User: How can a small helical protein grip a surface where arginines and lysines crowd around exposed hydrophobic side chains? The target is the sensor of an ECF-type sigma factor, and the binder is a 70-residue minibinder.

Target sequence: MNNFVKYIILTLLIVAGAKAYSQPPASFRNSKGNFSPYKKIETARENYIDRQLDLSDDESAKFWPLYRQYSQEINSVRKLKRQNMLNNRSKDQIDKDLLYDQQLVDIKRKYTQEFSKILPQAKVNLVFRSESEFRDELIKIYRERGTPD

Starting binder: MTLKEELIEAFRLVPSGKPADVAQAKSDFEYLLKNYASDSPEPSEDNKDLAEAAIIGLLAAEAKAAAESS

Predicted complex (target, then binder):
Amino acid sequence: MNNFVKYIILTLLIVAGAKAYSQPPASFRNSKGNFSPYKKIETARENYIDRQLDLSDDESAKFWPLYRQYSQEINSVRKLKRQNMLNNRSKDQIDKDLLYDQQLVDIKRKYTQEFSKILPQAKVNLVFRSESEFRDELIKIYRERGTPD
Amino acid sequence: MTLKEELIEAFRLVPSGKPADVAQAKSDFEYLLKNYASDSPEPSEDNKDLAEAAIIGLLAAEAKAAAESS
């Protein structure tokens, strides 16, 4: 089963790279014609979740705009948390890290409530389980790249 | 040095574009991925977040190295 999920995620990463939508991204890298690696992973995550949820057309139309708002809020706070790590000489670094952790919890609580308004409870649970599965398998894939091939 | 400190140093190397710095950053990200859960049988959410950040850094370093080679 882990090999099957790993194969699915690898395939989704390849497809996402070929079919990533052209956004006017504010890329900080000098990559010609390529979107940022973060966008590629983000697209693959959405495709994985979509395959797991088997949403109706009505559910899909309501869910995806909401999930993207959630993802943007989470990623914004994660970016600030990472930038705070780079500022490790600041006297308030620990307090800011705790603040960002609290903000991440608050965002997840808010959007759990919003997802529950449009999806059955089983599908709401599956959203977060699928996110966790995607992250765990992504980490496995990239750790195995560094092991003896 | 903590995993967070190692991640910080690796991210500082990627923008330089120097092949040695990019290769070092790639090596540092790979090390982080191998060791993100070394102190616990169940990695924390923070450690999983650090591992995902290391993957993003690895992909950025690989893209930088490919651009320098072409």
């Amino acid at each position: 089963m882990n090999n099957f999920v790993k194969y699915i995620i690898l395939t989704l990463l390849i497809v996402a790279g070929a079919k990533a939508y052209s956004q006017p991204p504010a890329s900080f890298r000098n990559s010609k014609g390529n979107f940022s690696p973060y966008k590629k992973i983000e697209t693959a995550r959405e495709n994985y979740i979509d395959r797991q949820l088997d949403l109706s057309d009505d559910e899909s139309a309501k869910f995806w705009p909401l999930y993207r708002q959630y993802s943007q809020e989470i990623n914004s706070v994660r970016k600030l948390k990472r930038q705070n790590m780079l500022n490790n000489r600041s006297k308030d670094q620990i307090d800011k890290d705790l603040l960002y952790d609290q903000q991440l919890v608050d965002i997840k609580r808010k959007y759990t409530q919003e997802f529950s308004k449009i999806l059955p409870q089983a599908k709401v649970n599956l959203v977060f389980r699928s996110e966790s599965e995607f992250r765990d398998e992504l980490i496995k894939i990239y750790r195995e790249r560094g092991t003896p091939d | 040095m903590t995993l967070k400190e190692e991640l910080i140093e690796a991210f500082r190397l990627v923008p330089s574009g120097k092949p040695a710095d990019v290769a070092q950053a790639k090596s540092d990200f790979e090390y982080l991925l191998k060791n993100y859960a070394s102190d616990s049988p169940e990695p924390s959410e923070d450690n999983k977040d650090l591992a995902e950040a290391a993957i993003i850094g690895l992909l950025a370093a690989e893209a930088k190295a490919a651009a320098e080679s072409s």

Advisor: It has to cover greasy patches while leaving nearby charges with partners or water. At the start, binder helix 3 runs past the target's Tyr38, Arg135, Ile139 and Tyr142. Helix 2 lies by target Arg143, and helix 1 reaches target Met85 and Leu86. Every structure and outcome here is predicted by computer, and no binding has been measured.

User: What does R12F+A51V+I55L+A60R do to the starting design?

Advisor: It is expected to hurt. In the original binder, Ala51 touches target Ile139, and Ile55 nestles among target Leu138, Ile139 and Tyr142. Arg12 and Ala60 only graze the target's Leu86 and Pro37, respectively. The mutant cannot be placed reliably, and no single substitution can be blamed.

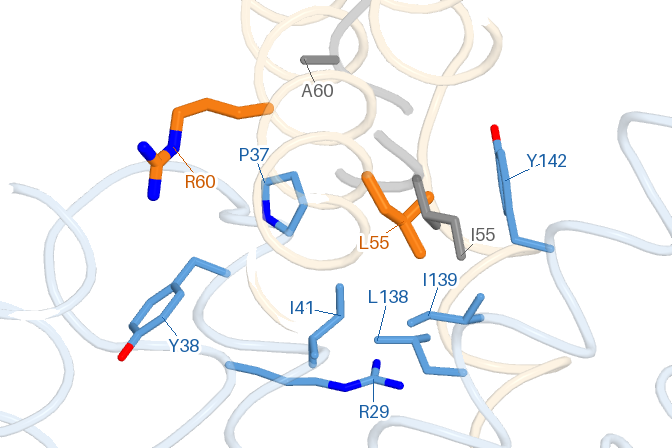
I55L and A60R near target Pro37, Ile139 and Tyr142, with old side chains gray, new ones orange and target residues blue. Dashes in these pictures mark polar contacts in a single prediction; the text counts only contacts that most of the models share.

User: And K34W+E52D+I55Y+L59W?

Advisor: The modelled interface deteriorates. Before the change, binder Lys34 hydrogen-bonds to the backbone of target Gly146, Glu52 pairs with target Arg45, and Ile55 and Leu59 flank target Tyr142. Bulky rings might crowd that area, but the mutant's position is too uncertain to tell.

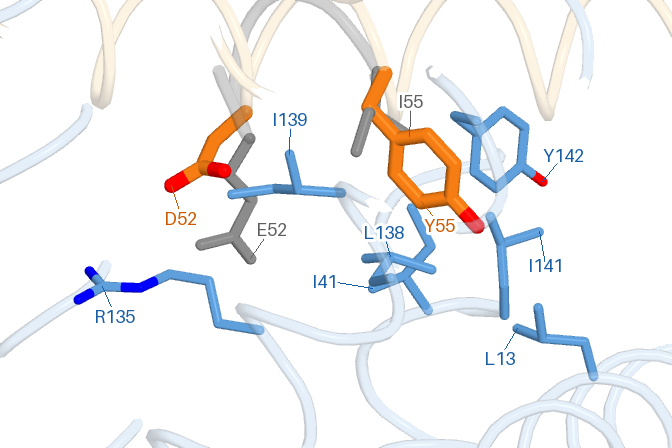
I55Y and E52D laid onto the earlier pose, near target Arg135, Ile139 and Tyr142.

User: What about R12L alone?

Advisor: The modelled interface is essentially unchanged in quality. Binder Arg12 only brushes target Leu86, and the leucine finds no lasting contact as the binder shifts. There seems to be little to lose here.

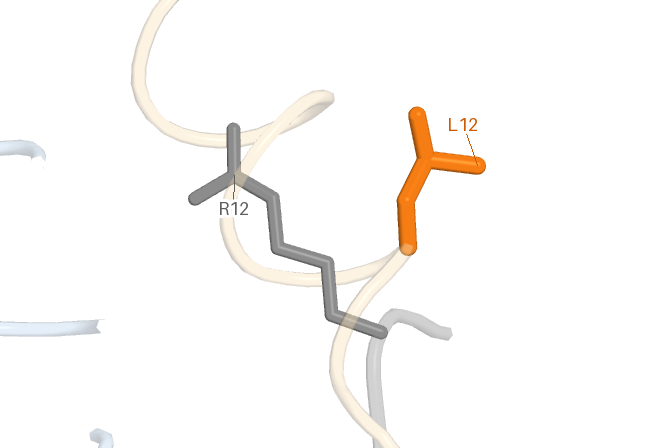
R12L with the old binder laid onto the new pose, and no target residue close enough to be drawn.

User: How does E52R fare?

Advisor: It is expected to hurt badly. Binder Glu52, on helix 3, forms a salt bridge with target Arg45 and lies against target Arg135. An arginine between those positive groups would probably be repelled, and no dependable binding arrangement emerges.

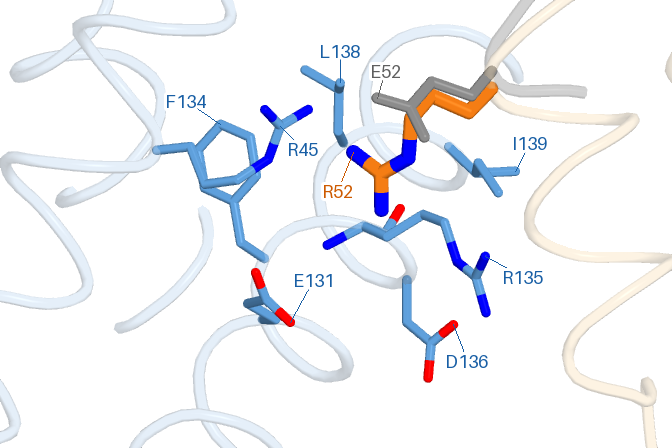
E52R laid onto the earlier pose, near target Arg45 and Arg135.

User: And E52D?

Advisor: The modelled interface deteriorates, and the binder's placement becomes uncertain. Aspartate keeps the charge but is a methylene shorter, so it may reach target Arg45 poorly or offer less surface to target Arg135. Negative charge alone appears insufficient.

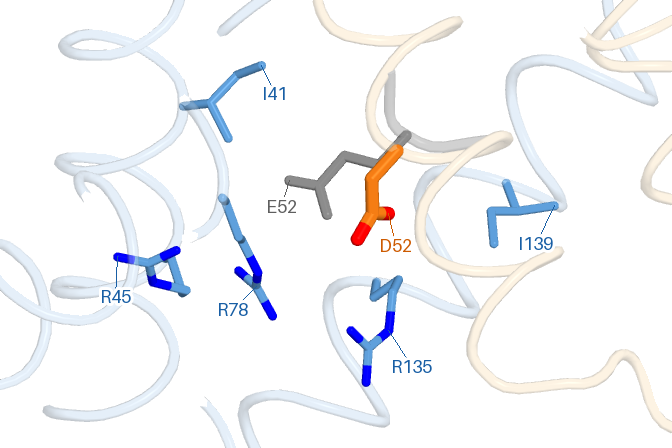
E52D near target Arg45, Arg78 and Arg135.

User: What happens with E52L?

Advisor: It is expected to make little difference. The binder shifts and gives up the salt bridge to target Arg45, but Leu52 still rests against target Arg135. Arginine has a hydrocarbon stem, so perhaps this position accepts either a well-placed acid or a nonpolar surface for that stem.

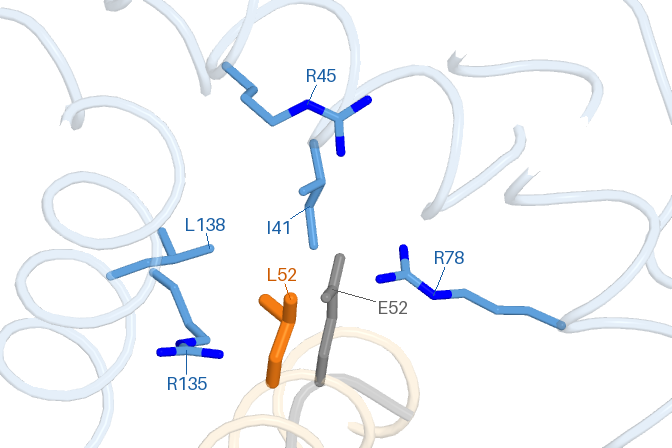
E52L near target Arg45, Arg135 and Leu138.

User: How about E45K+E52Q+I56R+E62L?

Advisor: The modelled interface deteriorates sharply. The binder's Glu45, Glu52 and Glu62 pair with the target's Arg135, Arg45 and Arg145, respectively, while binder Ile56 touches target Tyr38. The mutant removes those acids, adds positive charge and has no trustworthy placement. Repulsion is a plausible cause, though the individual effects cannot be separated.

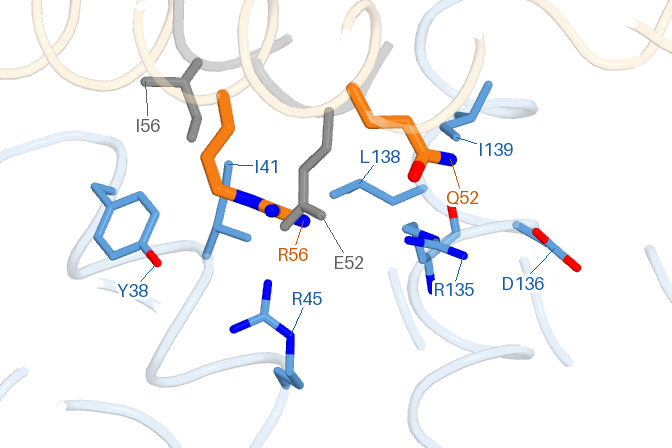
I56R and E52Q laid onto the earlier pose, near target Tyr38, Arg45 and Arg135.

User: What does L59K do?

Advisor: This substitution is expected to hurt. Binder Leu59 sits among target Pro37, Ile41 and Tyr142. Lysine would bring a charge into that hydrophobic cluster, a likely reason why the mutant cannot be positioned with confidence.

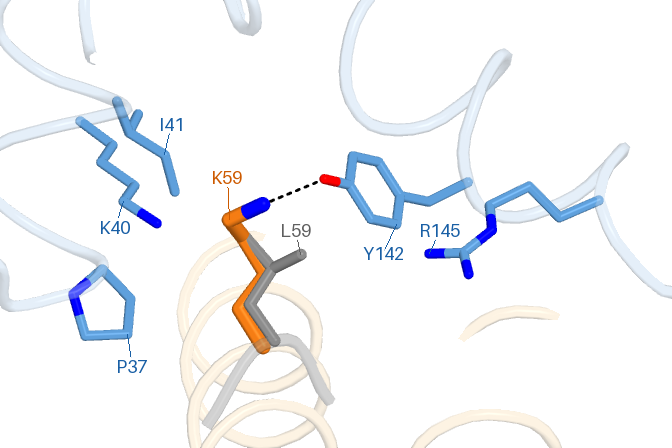
L59K near target Pro37, Ile41 and Tyr142.

User: And K48A?

Advisor: The modelled interface deteriorates, leaving the binding arrangement unresolved. Binder Lys48 is close to the like charge of target Arg135, but it also lies along that residue and target Ile139 and forms a salt bridge with target Asp136. Those interactions, beyond alanine's reach, apparently outweigh the repulsion.

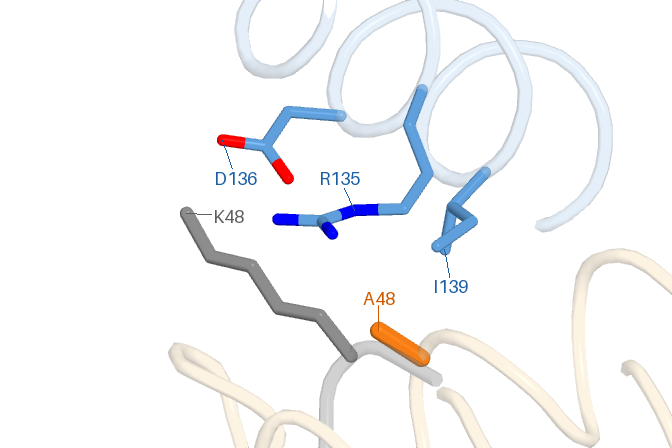
K48A near target Arg135, Asp136 and Ile139.

User: What about F11Y?

Advisor: The modelled interface improves greatly, and this mutant becomes the current lead. Binder Phe11, on helix 1, has no consistent target contact, whereas Tyr11 meets target Leu86. The binder shifts, bringing its Leu7 to target Leu86, its Ile8 to target Asn88 and its Asp49 into a salt bridge with target Lys81. The gain may come from this reseating, although the contacts do not show how an added hydroxyl causes it.

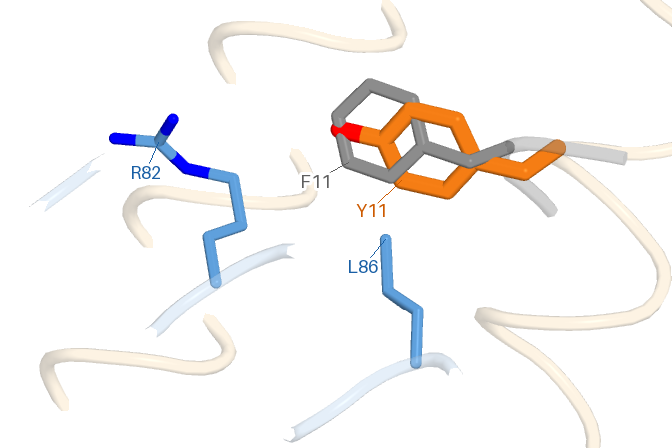
F11Y near target Arg82 and Leu86.

User: How does Y36G compare with the current lead?

Advisor: It is expected to hurt severely. Binder Tyr36, on helix 2, covers target Ile139. Glycine removes the ring and may also loosen the helix, and either could explain why the mutant finds no reliable position.

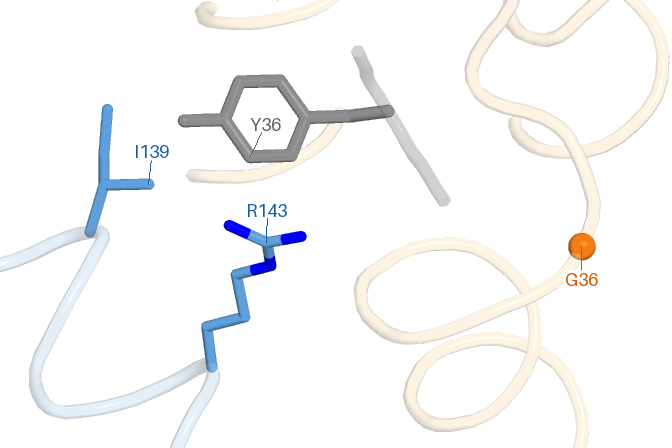
Y36G laid onto the earlier pose, near target Ile139 and Arg143.

User: And A60E?

Advisor: The modelled interface deteriorates. Binder Ala60 has no regular partner, while Glu60 reaches target Pro37. Elsewhere, binder Ile8 gains target Met85 and Arg12 engages target Leu86, but the Leu7, Ile8 and Asp49 contacts that arrived with F11Y disappear. That exchange may be unfavorable in this background.

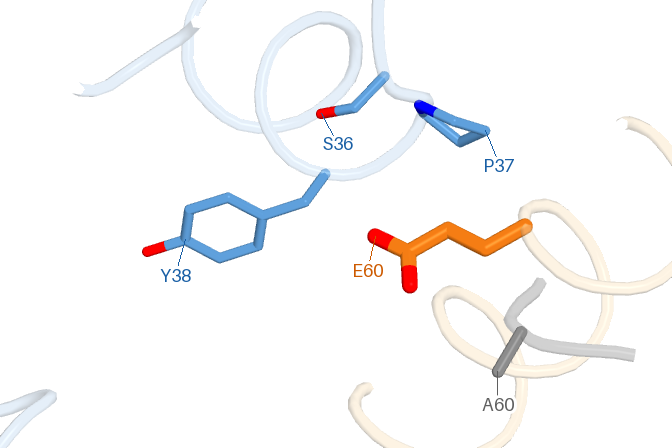
A60E near target Ser36, Pro37 and Tyr38.

User: What comes of E30L+E45A+L58T+L59M?

Advisor: This combination is expected to hurt a great deal. In the current lead, Glu30 has no persistent contact, Glu45 pairs with target Arg135, and Leu58 and Leu59 lean on target Tyr142, with Leu59 also touching target Pro37. The mutant's placement is unreliable. The lost acid, the altered hydrophobic fit or both could be responsible.

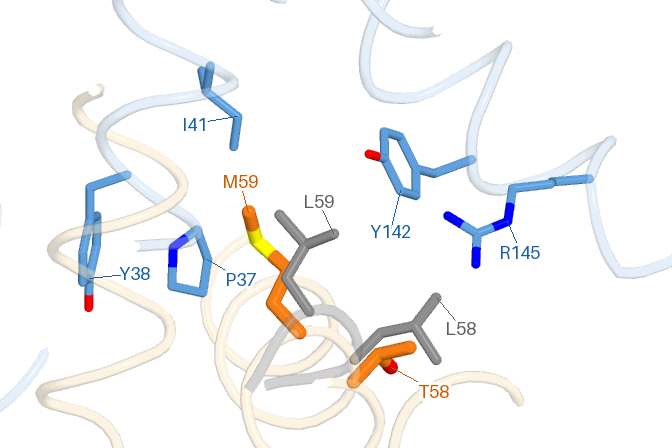
L59M and L58T laid onto the earlier pose, near target Pro37 and Tyr142.

User: What about L33N?

Advisor: The modelled interface deteriorates markedly. Binder Leu33, on helix 2, lies against target Tyr142 and Arg143, with a backbone hydrogen bond to the latter. Asn33 only skims target Arg143. The binder shifts, and its Lys34 loses a backbone hydrogen bond to that arginine, while its Leu7 and Ile8 lose contacts despite gains on helix 3. Leucine's nonpolar bulk probably holds this edge in place.

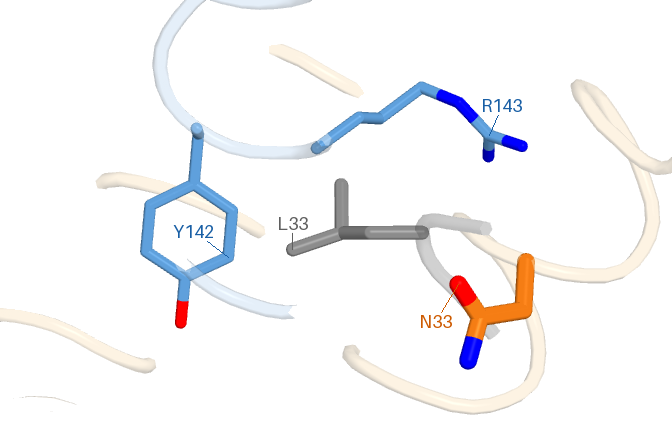
L33N near target Tyr142 and Arg143.

User: And E30M?

Advisor: It is expected neither to help nor to hurt appreciably, so the current lead stays. Met30 touches target Gly146, where Glu30 has no stable partner. Meanwhile, binder Leu7 trades target Leu86 for Met85, and binder Lys48 loses target Ile139 and nears the charge of target Arg135. These changes may cancel out.

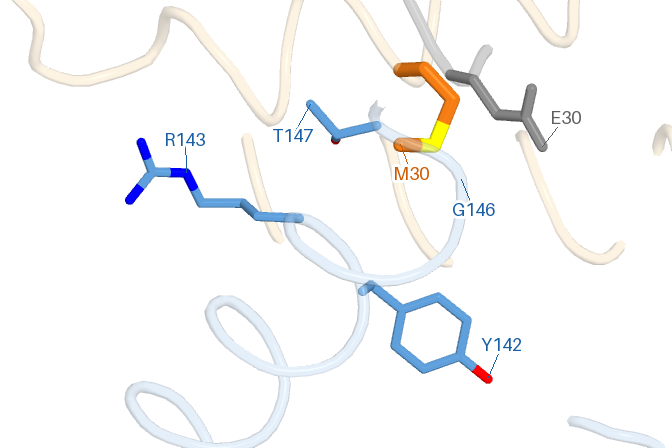
E30M near target Tyr142, Gly146 and Thr147.

User: How does S40L+P43L+A51L+A60E fare?

Advisor: The modelled interface improves, and all four substitutions enter the current lead. In the binder's loop, Leu40 reaches target Asp136, Ile139 and Lys140, where serine has no steady contact. Position 43 stays off the target, Leu51 keeps alanine's contact with target Ile139, and Glu60 touches target Pro37. As the binder shifts, its Tyr11 leans on and hydrogen-bonds to target Arg82, and its Ile8 trades target Leu86 and Asn88 for Met85.

Better coverage of target Ile139 is a reasonable explanation, but no substitution can take individual credit. A60E is unfavorable alone, so it may be a passenger or may behave differently in this company.

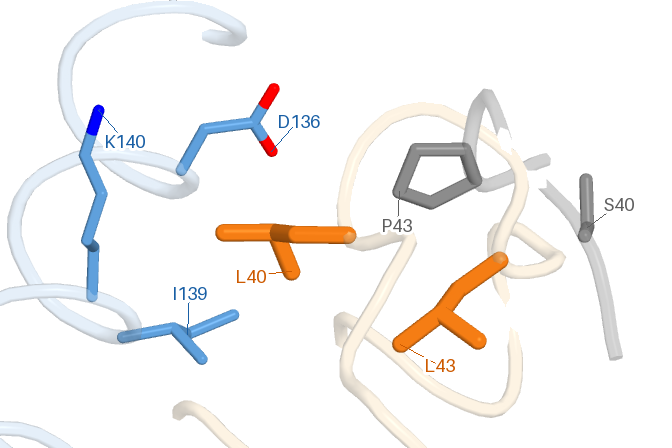
S40L and P43L with the old binder laid onto the new pose, near target Asp136, Ile139 and Lys140.

User: What does P15V do?

Advisor: It is expected to help, and it joins the current lead. Binder Pro15, on helix 1, makes no sustained contact, while Val15 rests on target Leu86. Binder Leu58 also regains target Tyr142. Valine plausibly extends the hydrophobic cover over that leucine, and removing proline may ease the helix backbone.

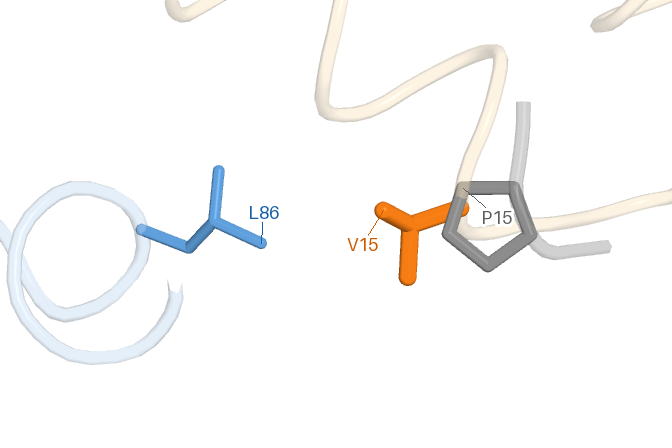
P15V near target Leu86.

User: And K4R+L50A+I56Y+E62V?

Advisor: The modelled interface deteriorates substantially. In the binder, Arg4 keeps lysine's contact with target Met85, and Tyr56 keeps isoleucine's with target Tyr38. However, Ala50 loses leucine's hold on target Arg82 and Met85, and Val62 exchanges a salt bridge with target Arg145 for contact with target Tyr21 and Thr147. The binder shifts, pulling its Tyr11 off target Arg82 and its Val15 off target Leu86. These losses could explain the decline without identifying one culprit.

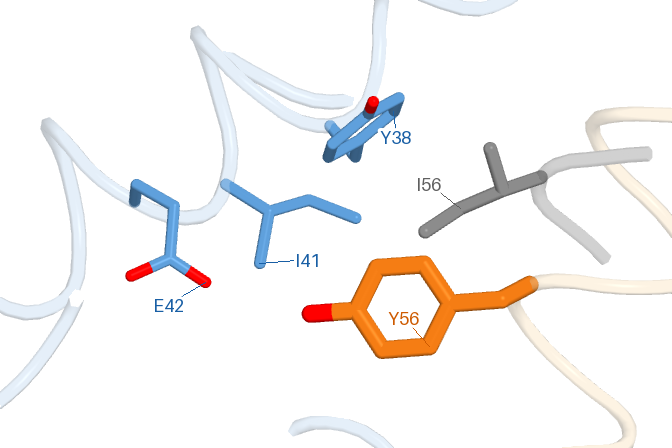
I56Y near target Tyr38, Ile41 and Glu42.

User: Which design comes out best overall?

Advisor: It is the one carrying F11Y+P15V+S40L+P43L+A51L+A60E. Its interface is confidently modelled and is predicted to be far better than the starting one.

Final binder: MTLKEELIEAYRLVVSGKPADVAQAKSDFEYLLKNYASDLPELSEDNKDLLEAAIIGLLEAEAKAAAESS

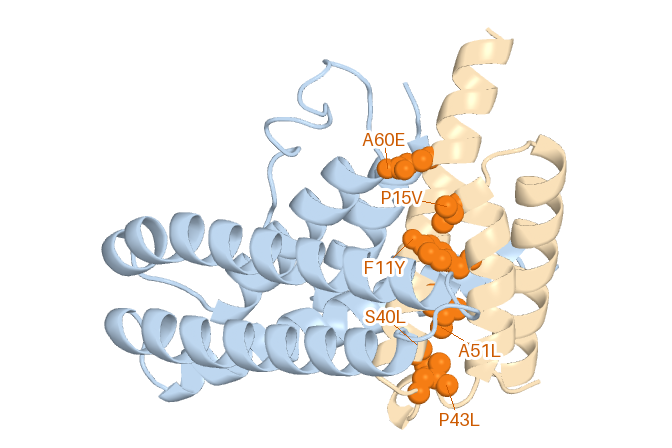
The final complex, with the target pale blue, the binder pale orange and side chains that differ from the start as orange spheres.

User: So what does this target want from a binder?

Advisor: The predictions favor hydrophobic cover over two regions. Around target Ile139 and Tyr142, the binder uses Leu33, Leu40, Leu51, Ile55, Leu58 and Leu59, with Ile56 on nearby target Tyr38. Single substitutions support nonpolar side chains at 33 and 59. Around target Arg82, Met85 and Leu86, the predictions favor tyrosine at binder position 11 and valine at 15, alongside Ile8 and Leu50.

Charged partners border these regions. Binder Glu45, Asp46, Asp49, Glu52 and Glu62 pair with target Arg135, Lys81, Arg82, Arg45 and Arg145, respectively, though only position 52 is tested alone, and leucine does about as well there. Binder Lys48 is worth keeping, probably for its length and its pairing with target Asp136.

The predictions argue against arginine or aspartate at binder position 52, lysine at 59, asparagine at 33, alanine at 48 and glycine at 36, even though Tyr36 makes no steady contact in the final model. They favor matching both the reach and the chemistry of each side chain to its neighbors, while checking that the rest of the binder stays seated.